Mutating a nanobody against FAD assembly factor SdhE

The target was FAD assembly factor SdhE from Gammaproteobacteria.

Target sequence: MSDDATLRRLQWRCRRGMKELDQLLCRFLEQRWADAEADERQHFESLLACEDDQLWRWFLGREAVTDPEHRAIVERILELA

Starting nanobody, numbered sequentially along the chain like the target: QVQLVESGGGLVQAGGSLRLSCAASGSTISKLVIGWYRQAPGKERELVAAINLSIDLTYYADSVKGRFTISRDNAKNTVYLQMNSLKPEDTAVYYCAATHPLTGTSYWGQGTQVTVSS

Predicted starting complex, target first:
């Protein structure tokens, strides 16, 4: 799959129907994906597999992020702000 | 570490407005999620509005959307809740909480009473 096709697929997956979450996830793709190392890219794709309610609870601090892979990418996304 | 003090509560007639303040001291809250919670007698505490200050992500409960607005003043290390079009069902003790989004560690204020008369 070409890098362009991969990026378009990920952009589609970032559009989950919640405006605030969409903007947050798309920011990572816009700002960091091109320069991210393979493990960080894999962590981001794993994050996209999570339910919207779970992502919301993490980013609003309603639930601690205990899984190390998810914690790493959540922390990275928080650093982009 | 972080101490929170709520203010701005009081008695107000239905349809009126109040602005709550959550002033933080001890350290900056710029990397935290600030939430306004409320608890009416006999009910569980519920999240009303929140802001993740590092990414400007805001949340409002459906019951308050369009009526309440959360905002911040970074220079004063303070978060506000503007409450408009108040209803008797908004009567509760309102708490400010600061939460670290990765660990879930939370700091709570002592609460401020809001009473809305019909």
């Amino acid at each position: 799959m070409s890098d362009d096709a991969t990026l378009r697929r990920l952009q589609w997956r970032c559009r989950r129907g919640m405006k605030e979450l969409d903007q947050l996830l798309c920011r990572f793709l816009e700002q960091r994906w091109a320069d991210a190392e393979a493990d960080e890219r894999q962590h981001f794709e794993s994050l996209l597999a999570c339910e919207d309610d779970q992502l919301w609870r993490w980013f609003l601090g309603r639930e601690a992020v205990t899984d190390p892979e998810h914690r790493a990418i959540v922390e990275r996304i928080l650093e982009l702000a | 570490q972080v101490q929170l003090v709520e203010s701005g509560g009081g008695l107000v007639q239905a349809g009126g407005s109040l602005r709550l303040s959550c002033a933080a001291s001890g350290s900056t809250i710029s990397k935290l999620v600030i939430g306004w919670y409320r608890q009416a007698p006999g009910k569980e505490r519920e999240l009303v509005a929140a802001i993740n200050l590092s990414i400007d992500l805001t949340y409002y409960a459906d019951s308050v959307k369009g009526r309440f607005t959360i905002s911040r003043d970074n220079a004063k290390n303070t978060v506000y809740l503007q409450m408009n079009s108040l209803k008797p069902e908004d009567t509760a003790v309102y708490y400010c909480a600061a939460t670290h989004p990765l660990t879930g560690t939370s700091y709570w204020g002592q609460g401020t009473q809001v009473t809305v008369s019909s």

All structures and binding effects described here were computed, and none was measured.

Variant 1. Ser54→Asn, in CDR2, was predicted to be neutral. The binder's serine only grazed target Leu78 and Ala81, whereas asparagine made a hydrogen bond to the backbone of Leu78. A polar side chain seemed to suit this spot, but an added hydrogen bond need not pay, since both partners must first give up water. The starting design remained the template, the best design so far.

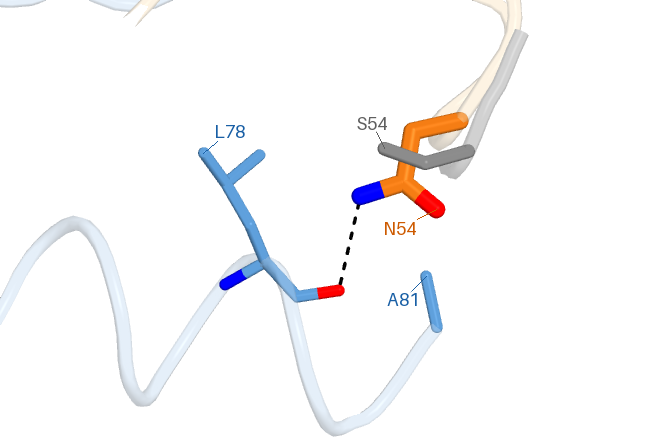
Ser54→Asn beside target Leu78 and Ala81, with the old side chain in gray, the new one in orange and target residues in blue. Dashes in these pictures mark polar contacts in a single prediction; a bond that most other predictions lack is treated as absent in the text.

Variant 2. Ile55→Tyr/Thr99→Asp gave a much poorer predicted binder. In the template, Ile55 of CDR2 lay against target Leu24, Phe59 and Leu78, and Thr99 of CDR3 against target Gly61. The variant could not be placed reliably on the target. Extra bulk at a hydrophobic patch and a new charge at the interface were both plausible causes, and neither mutation was kept.

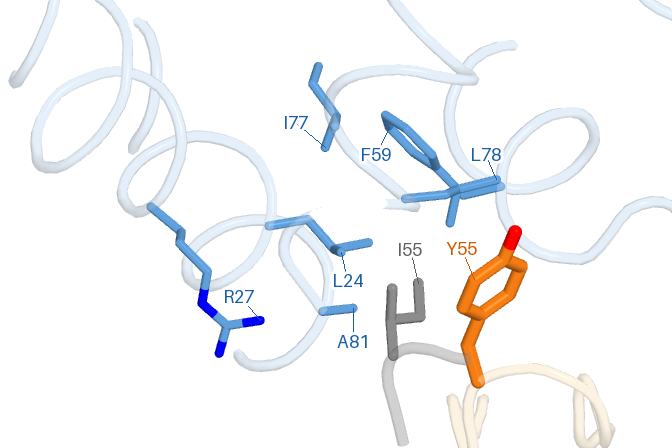
Ile55→Tyr with target residues including Leu24, Phe59 and Leu78.

Variant 3. With Ile55→Tyr alone, predicted binding was weaker, and the binding geometry was again uncertain. The space among target Leu24, Phe59 and Leu78 probably suited a compact aliphatic group better than a large ring with a hydroxyl. Because the loss was smaller than in variant 2, Asp99 appeared to have added a penalty of its own there. The template kept Ile55.

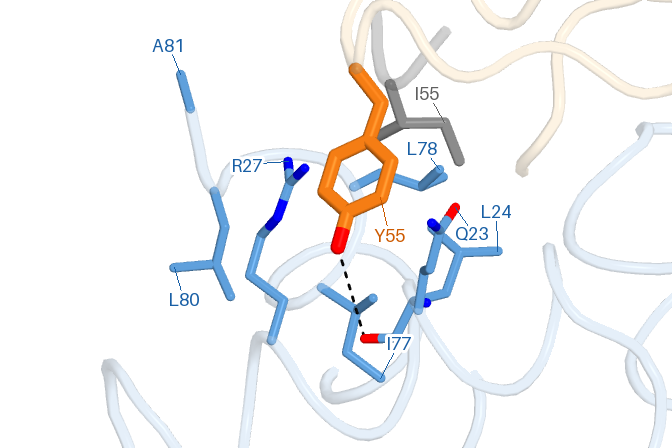
Ile55→Tyr with target residues including Leu24, Arg27 and Leu78.

Variant 4. Ile55→Val/Thr58→Ile, both in CDR2, was predicted to be beneficial. Valine preserved the contacts with target Leu24 and Leu78 and lost the one with Phe59, while its backbone formed a hydrogen bond to target Arg27. Binder residue 58 stayed peripheral, brushing target Trp56 as threonine and both Glu20 and Trp56 as isoleucine. A smaller residue at 55 may have let the loop settle differently, but the gain could not be assigned to either mutation. The pair entered the template.

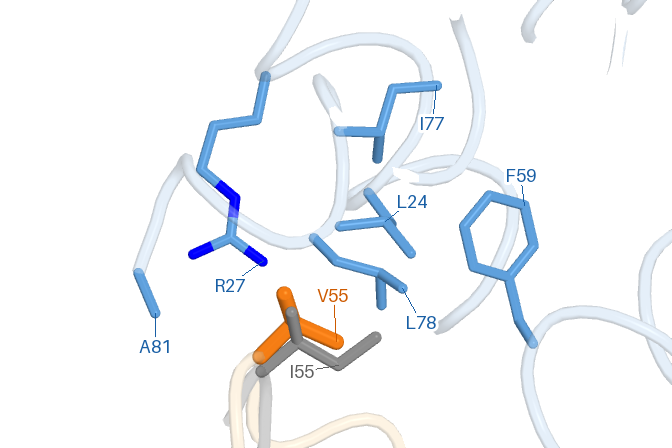
Ile55→Val with target residues including Leu24, Arg27, Phe59 and Leu78.

Variant 5. Leu57→Tyr/Leu102→Gly was predicted to bind far worse and was discarded. Leu57 in CDR2 had rested on target Glu20, Trp56 and Phe59, and Leu102 in CDR3 on target Arg71, Val74, Glu75 and Leu78. No dependable model of the complex emerged. Tyrosine may have crowded the first site, while glycine removed the side chain from the second and could have loosened the loop; their effects could not be separated.

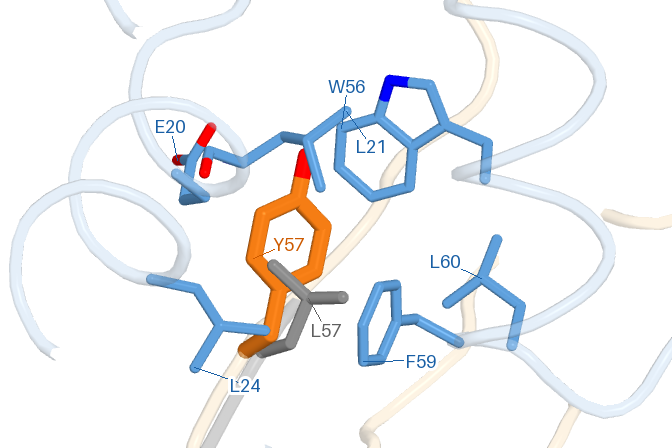
Leu57→Tyr, laid onto the template's pose, with target residues including Glu20, Trp56 and Phe59.

Variant 6. Asp56→Val, in CDR2, was predicted to be strongly deleterious. The binder's aspartate had no consistent contact with the target, yet the variant had no well-defined binding mode, so the contacts did not explain the result. Aspartate often stabilizes turns that accommodate β-branched valine poorly, and a change in loop shape was one possibility. Asp56 stayed.

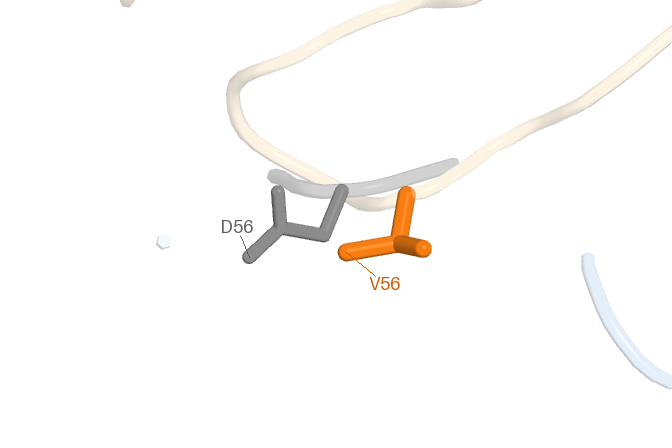
Asp56→Val, with no target residue close enough to be drawn.

Variant 7. Gly104→Leu, in CDR3, produced a better predicted binder. Glycine had scarcely reached target Ala64, but leucine lay across Gly61, Glu63 and Ala64 in a target loop. Elsewhere, binder framework residue Tyr37 gained a hydrogen bond to target Arg62, and binder Leu102 lost contact with target Val74. The benefit probably came from covering a previously underused surface, where the small glycine and alanine of the target left room for a side chain. Leu104 was carried forward.

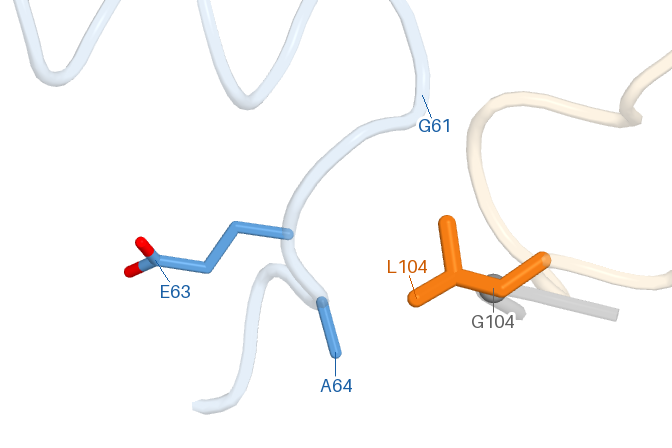
Gly104→Leu against target Gly61, Glu63 and Ala64.

Variant 8. Leu102→Val made predicted binding much weaker. The binder's leucine had contacted target Arg71, Glu75 and Leu78, with a hydrogen bond from its backbone to Arg71; valine retained only the Glu75 contact. Binder Val55 also came away from target Leu78, and binder Thr99 from target Gly61. Although still hydrophobic, valine was apparently too short for this stretch of helix, and the disturbance spread beyond it. The template was unchanged.

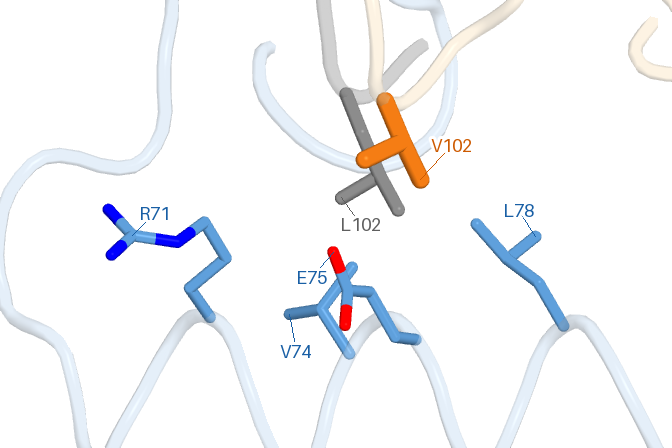
Leu102→Val beside target Arg71, Val74, Glu75 and Leu78.

Variant 9. Ser54→Leu was predicted to bind worse. In the current template, the binder's serine made a hydrogen bond to the backbone of target Leu78, which leucine traded for nonpolar contact with Leu78 and Ala81. Binder Leu57 gained target Leu60, but the contacts of binder Val55 with target Leu78 and binder Thr99 with target Gly61 disappeared. Together with the neutral asparagine, this suggested that a small polar residue suited the exposed backbone at the end of the helix. Serine was retained.

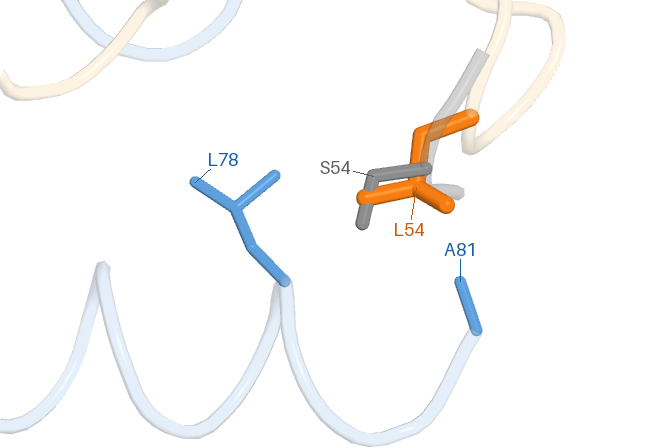
Ser54→Leu beside target Leu78 and Ala81.

Variant 10. Leu102→Tyr yielded a far poorer predicted binder and was not adopted. The template's leucine fitted against target Arg71, Glu75 and Leu78, whereas the tyrosine variant found no convincing position on the target. Since valine had also fared badly, the site seemed to select for size and shape, with leucine long enough to reach the helix but less bulky than an aromatic ring.

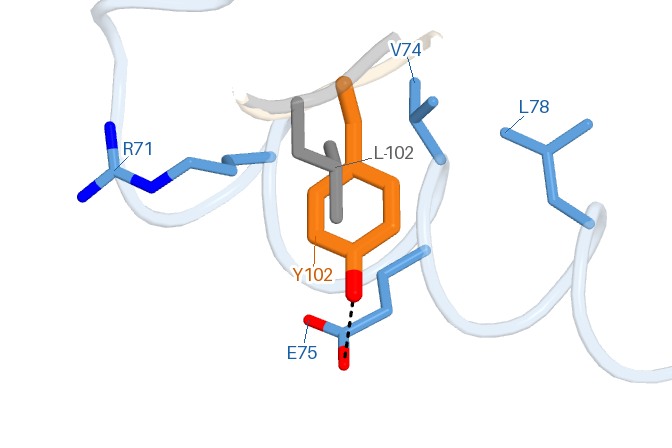
Leu102→Tyr near target Arg71, Val74, Glu75 and Leu78.

Variant 11. For Tyr59→Ile, in CDR2, predicted binding was weaker. Both side chains touched target Trp56 and Leu60, and binder Leu57 even gained a contact with Leu60, so the contacts alone did not account for the loss. A flat aromatic ring may have covered the target's tryptophan better than a short branched chain could. Tyr59 remained in the template.

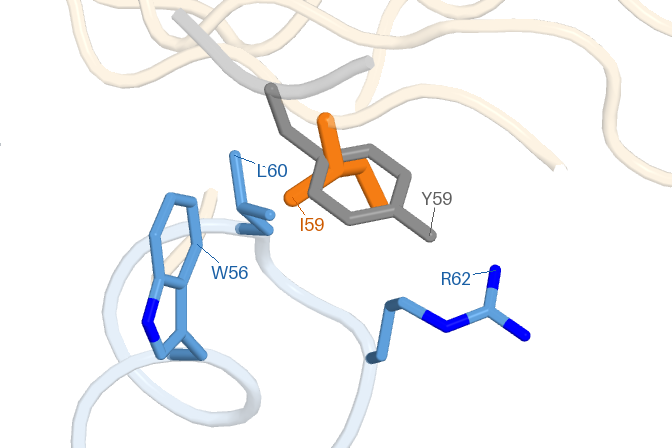
Tyr59→Ile near target Trp56, Leu60 and Arg62.

Variant 12. Leu57→Arg was predicted to be highly deleterious. The binder's leucine had sat against target Glu20, Trp56 and Phe59, and with arginine the complex could not be modelled with confidence. The nearby glutamate might suggest a salt bridge, but the site was also lined with aromatic rings, where a long charged side chain was probably costly to bury. Leucine was kept.

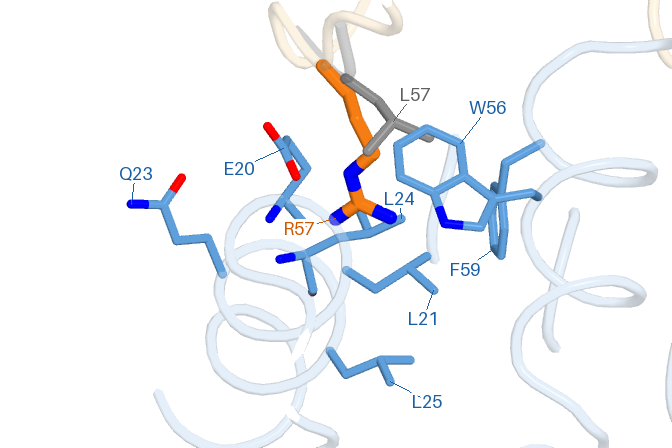
Leu57→Arg, laid onto the template's pose, with target residues including Glu20, Leu24, Trp56 and Phe59.

Variant 13. Asn52→Asp/Ser54→Arg, both in CDR2, was predicted to bind much worse. Binder Asn52 and Ser54 had made hydrogen bonds to the backbones of target Phe59 and Leu78, respectively, and the variant's placement was unresolved. Aspartate normally cannot donate a hydrogen bond to a carbonyl, and arginine is far larger than serine. Either change could have been responsible, and both were dropped.

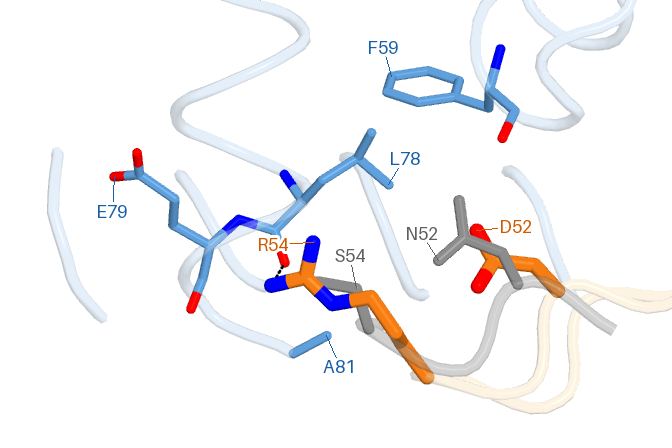
Asn52→Asp/Ser54→Arg near target Phe59, Leu78, Glu79 and Ala81.

Variant 14. Ser54→Val/Leu102→Val was also a much poorer predicted binder. Binder Val54 touched target Leu78 without serine's hydrogen bond, and binder Val102 again held only target Glu75, losing Arg71 and Leu78. The shifts at binder residues 55, 57 and 99 repeated those of variant 9. Leu102→Val had caused a large loss by itself, so little could be learned about Val54 except that it offered no rescue. The template stood.

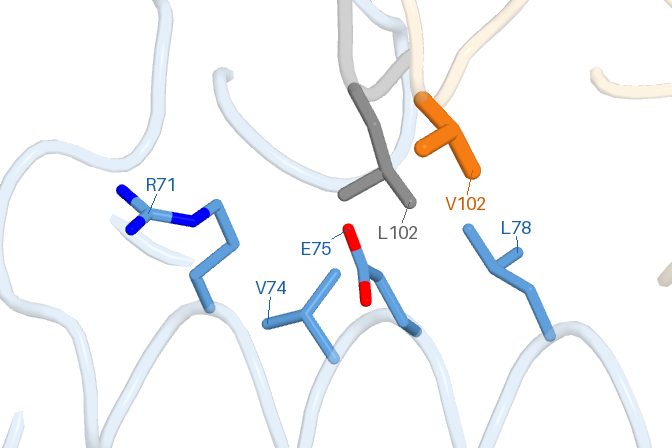
Leu102→Val beside target Arg71, Val74, Glu75 and Leu78.

Variant 15. After Leu104→Lys, predicted binding was far weaker. The binder's leucine had covered target Gly61, Glu63 and Ala64, and the lysine variant gave no trustworthy arrangement of the two proteins. As at binder position 57, a neighboring target glutamate did not make a positive charge favorable. The surface seemed to reward nonpolar cover, and Leu104 was retained.

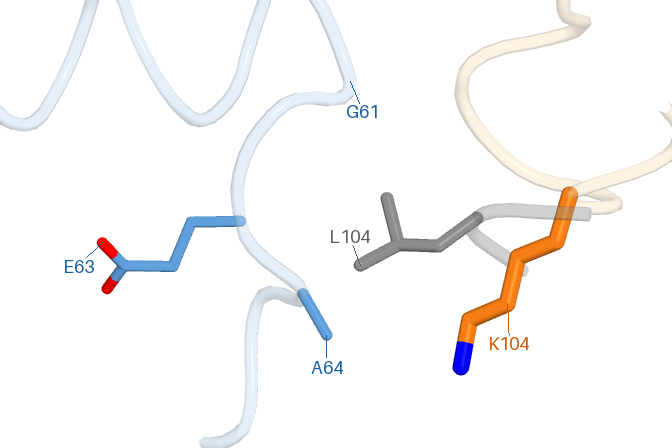
Leu104→Lys near target Gly61, Glu63 and Ala64.

Variant 16. Pro101→Phe, in CDR3, was predicted to be severely deleterious. The binder's proline had leaned on target Leu78, and replacing it left the docking uncertain. Phenylalanine may have been too large, or the loop may have needed proline's rigid backbone to position the adjacent Leu102. Proline stayed in the template.

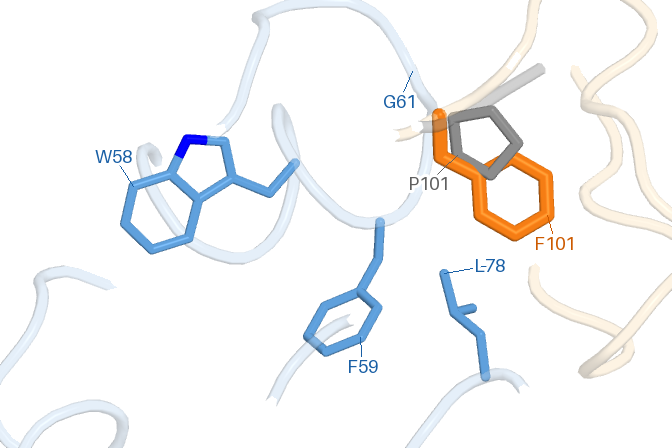
Pro101→Phe among target Trp58, Phe59, Gly61 and Leu78.

Variant 17. Asn52→Phe, in CDR2, was predicted to bind far better. Asparagine had made a hydrogen bond to the backbone of target Phe59, whereas phenylalanine nestled against target Trp56, Phe59, Leu60 and Leu78. The interface rearranged as well. Lys31 in the binder's CDR1 gained hydrogen bonds to the backbones of target Leu80 and Ala81 and lay against Leu80, while binder Val33, Leu47 and Val55 lost their contacts with target Leu60, Arg62 and Leu24, respectively. Filling a hydrophobic patch with an aromatic ring probably outweighed the lost hydrogen bond and packing. This variant became the template.

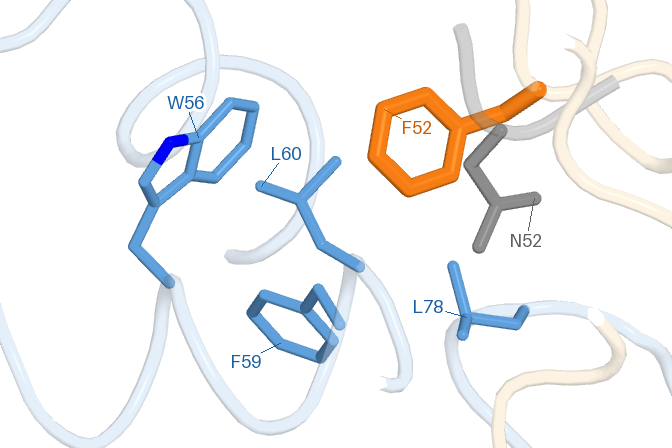
Asn52→Phe against target Trp56, Phe59, Leu60 and Leu78.

Variant 18. Lys31→Phe, in CDR1, left predicted binding about the same. Phenylalanine preserved the binder's contact with target Leu80 but gave up the hydrogen bonds to the backbones of Leu80 and Ala81. Those bonds, at the target's presumably flexible C-terminus, may have contributed little, or packing by the ring may have compensated for them. The template kept lysine.

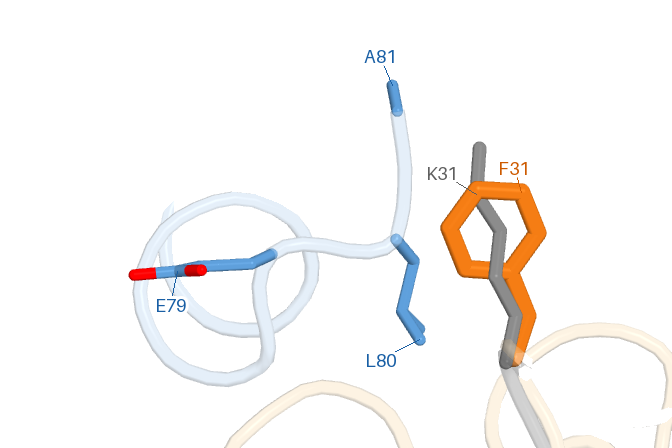
Lys31→Phe beside target Glu79, Leu80 and Ala81.

The best design overall was variant 17, which carried Asn52→Phe/Ile55→Val/Thr58→Ile/Gly104→Leu. It was a far better predicted binder than the starting nanobody, and its interface was modelled with confidence.

Final sequence: QVQLVESGGGLVQAGGSLRLSCAASGSTISKLVIGWYRQAPGKERELVAAIFLSVDLIYYADSVKGRFTISRDNAKNTVYLQMNSLKPEDTAVYYCAATHPLTLTSYWGQGTQVTVSS

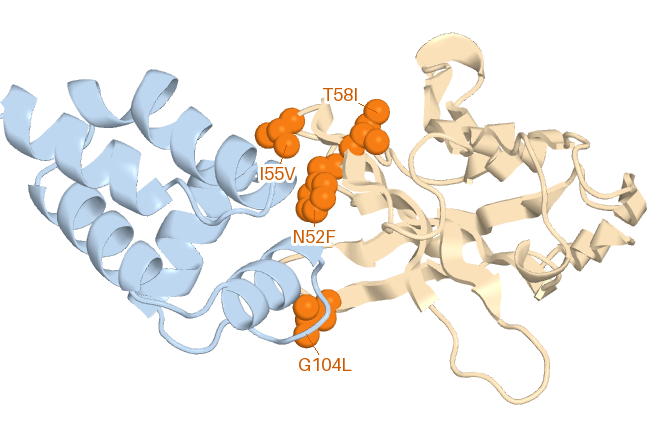
The final complex, with the target in pale blue, the binder in pale orange and the side chains that differ from the start as orange spheres.

Against SdhE, the predictions favored well-fitted nonpolar side chains. In CDR2, an aromatic ring at binder position 52 covered target Trp56, Phe59, Leu60 and Leu78 and gave the largest gain. Around it, the favored binder residues were a compact aliphatic one at 55, finally against target Arg27, Leu78 and Glu79; leucine at 57, against target Glu20, Gln23 and Leu24; and tyrosine at 59, against target Met18, Glu20 and Trp56. In CDR3, they were proline at 101, on target Leu78 and Leu80; leucine at 102, along target Arg71, Val74, Glu75 and Leu80; and leucine at 104, over target Gly61, Glu63 and Ala64.

For polar contact, the predictions favored serine or asparagine at binder position 54, facing the backbone of target Leu78. Binder Tyr37 supplied a hydrogen bond to target Arg62, though it was never varied, and binder position 31 accepted lysine or phenylalanine. The predictions argued against large rings at binder positions 55, 101 and 102, a shorter chain at 102, leucine at 54, isoleucine at 59, and positive charges at 57 or 104 despite the nearby target glutamates. They also favored keeping binder Asp56, which mattered without any steady contact with the target.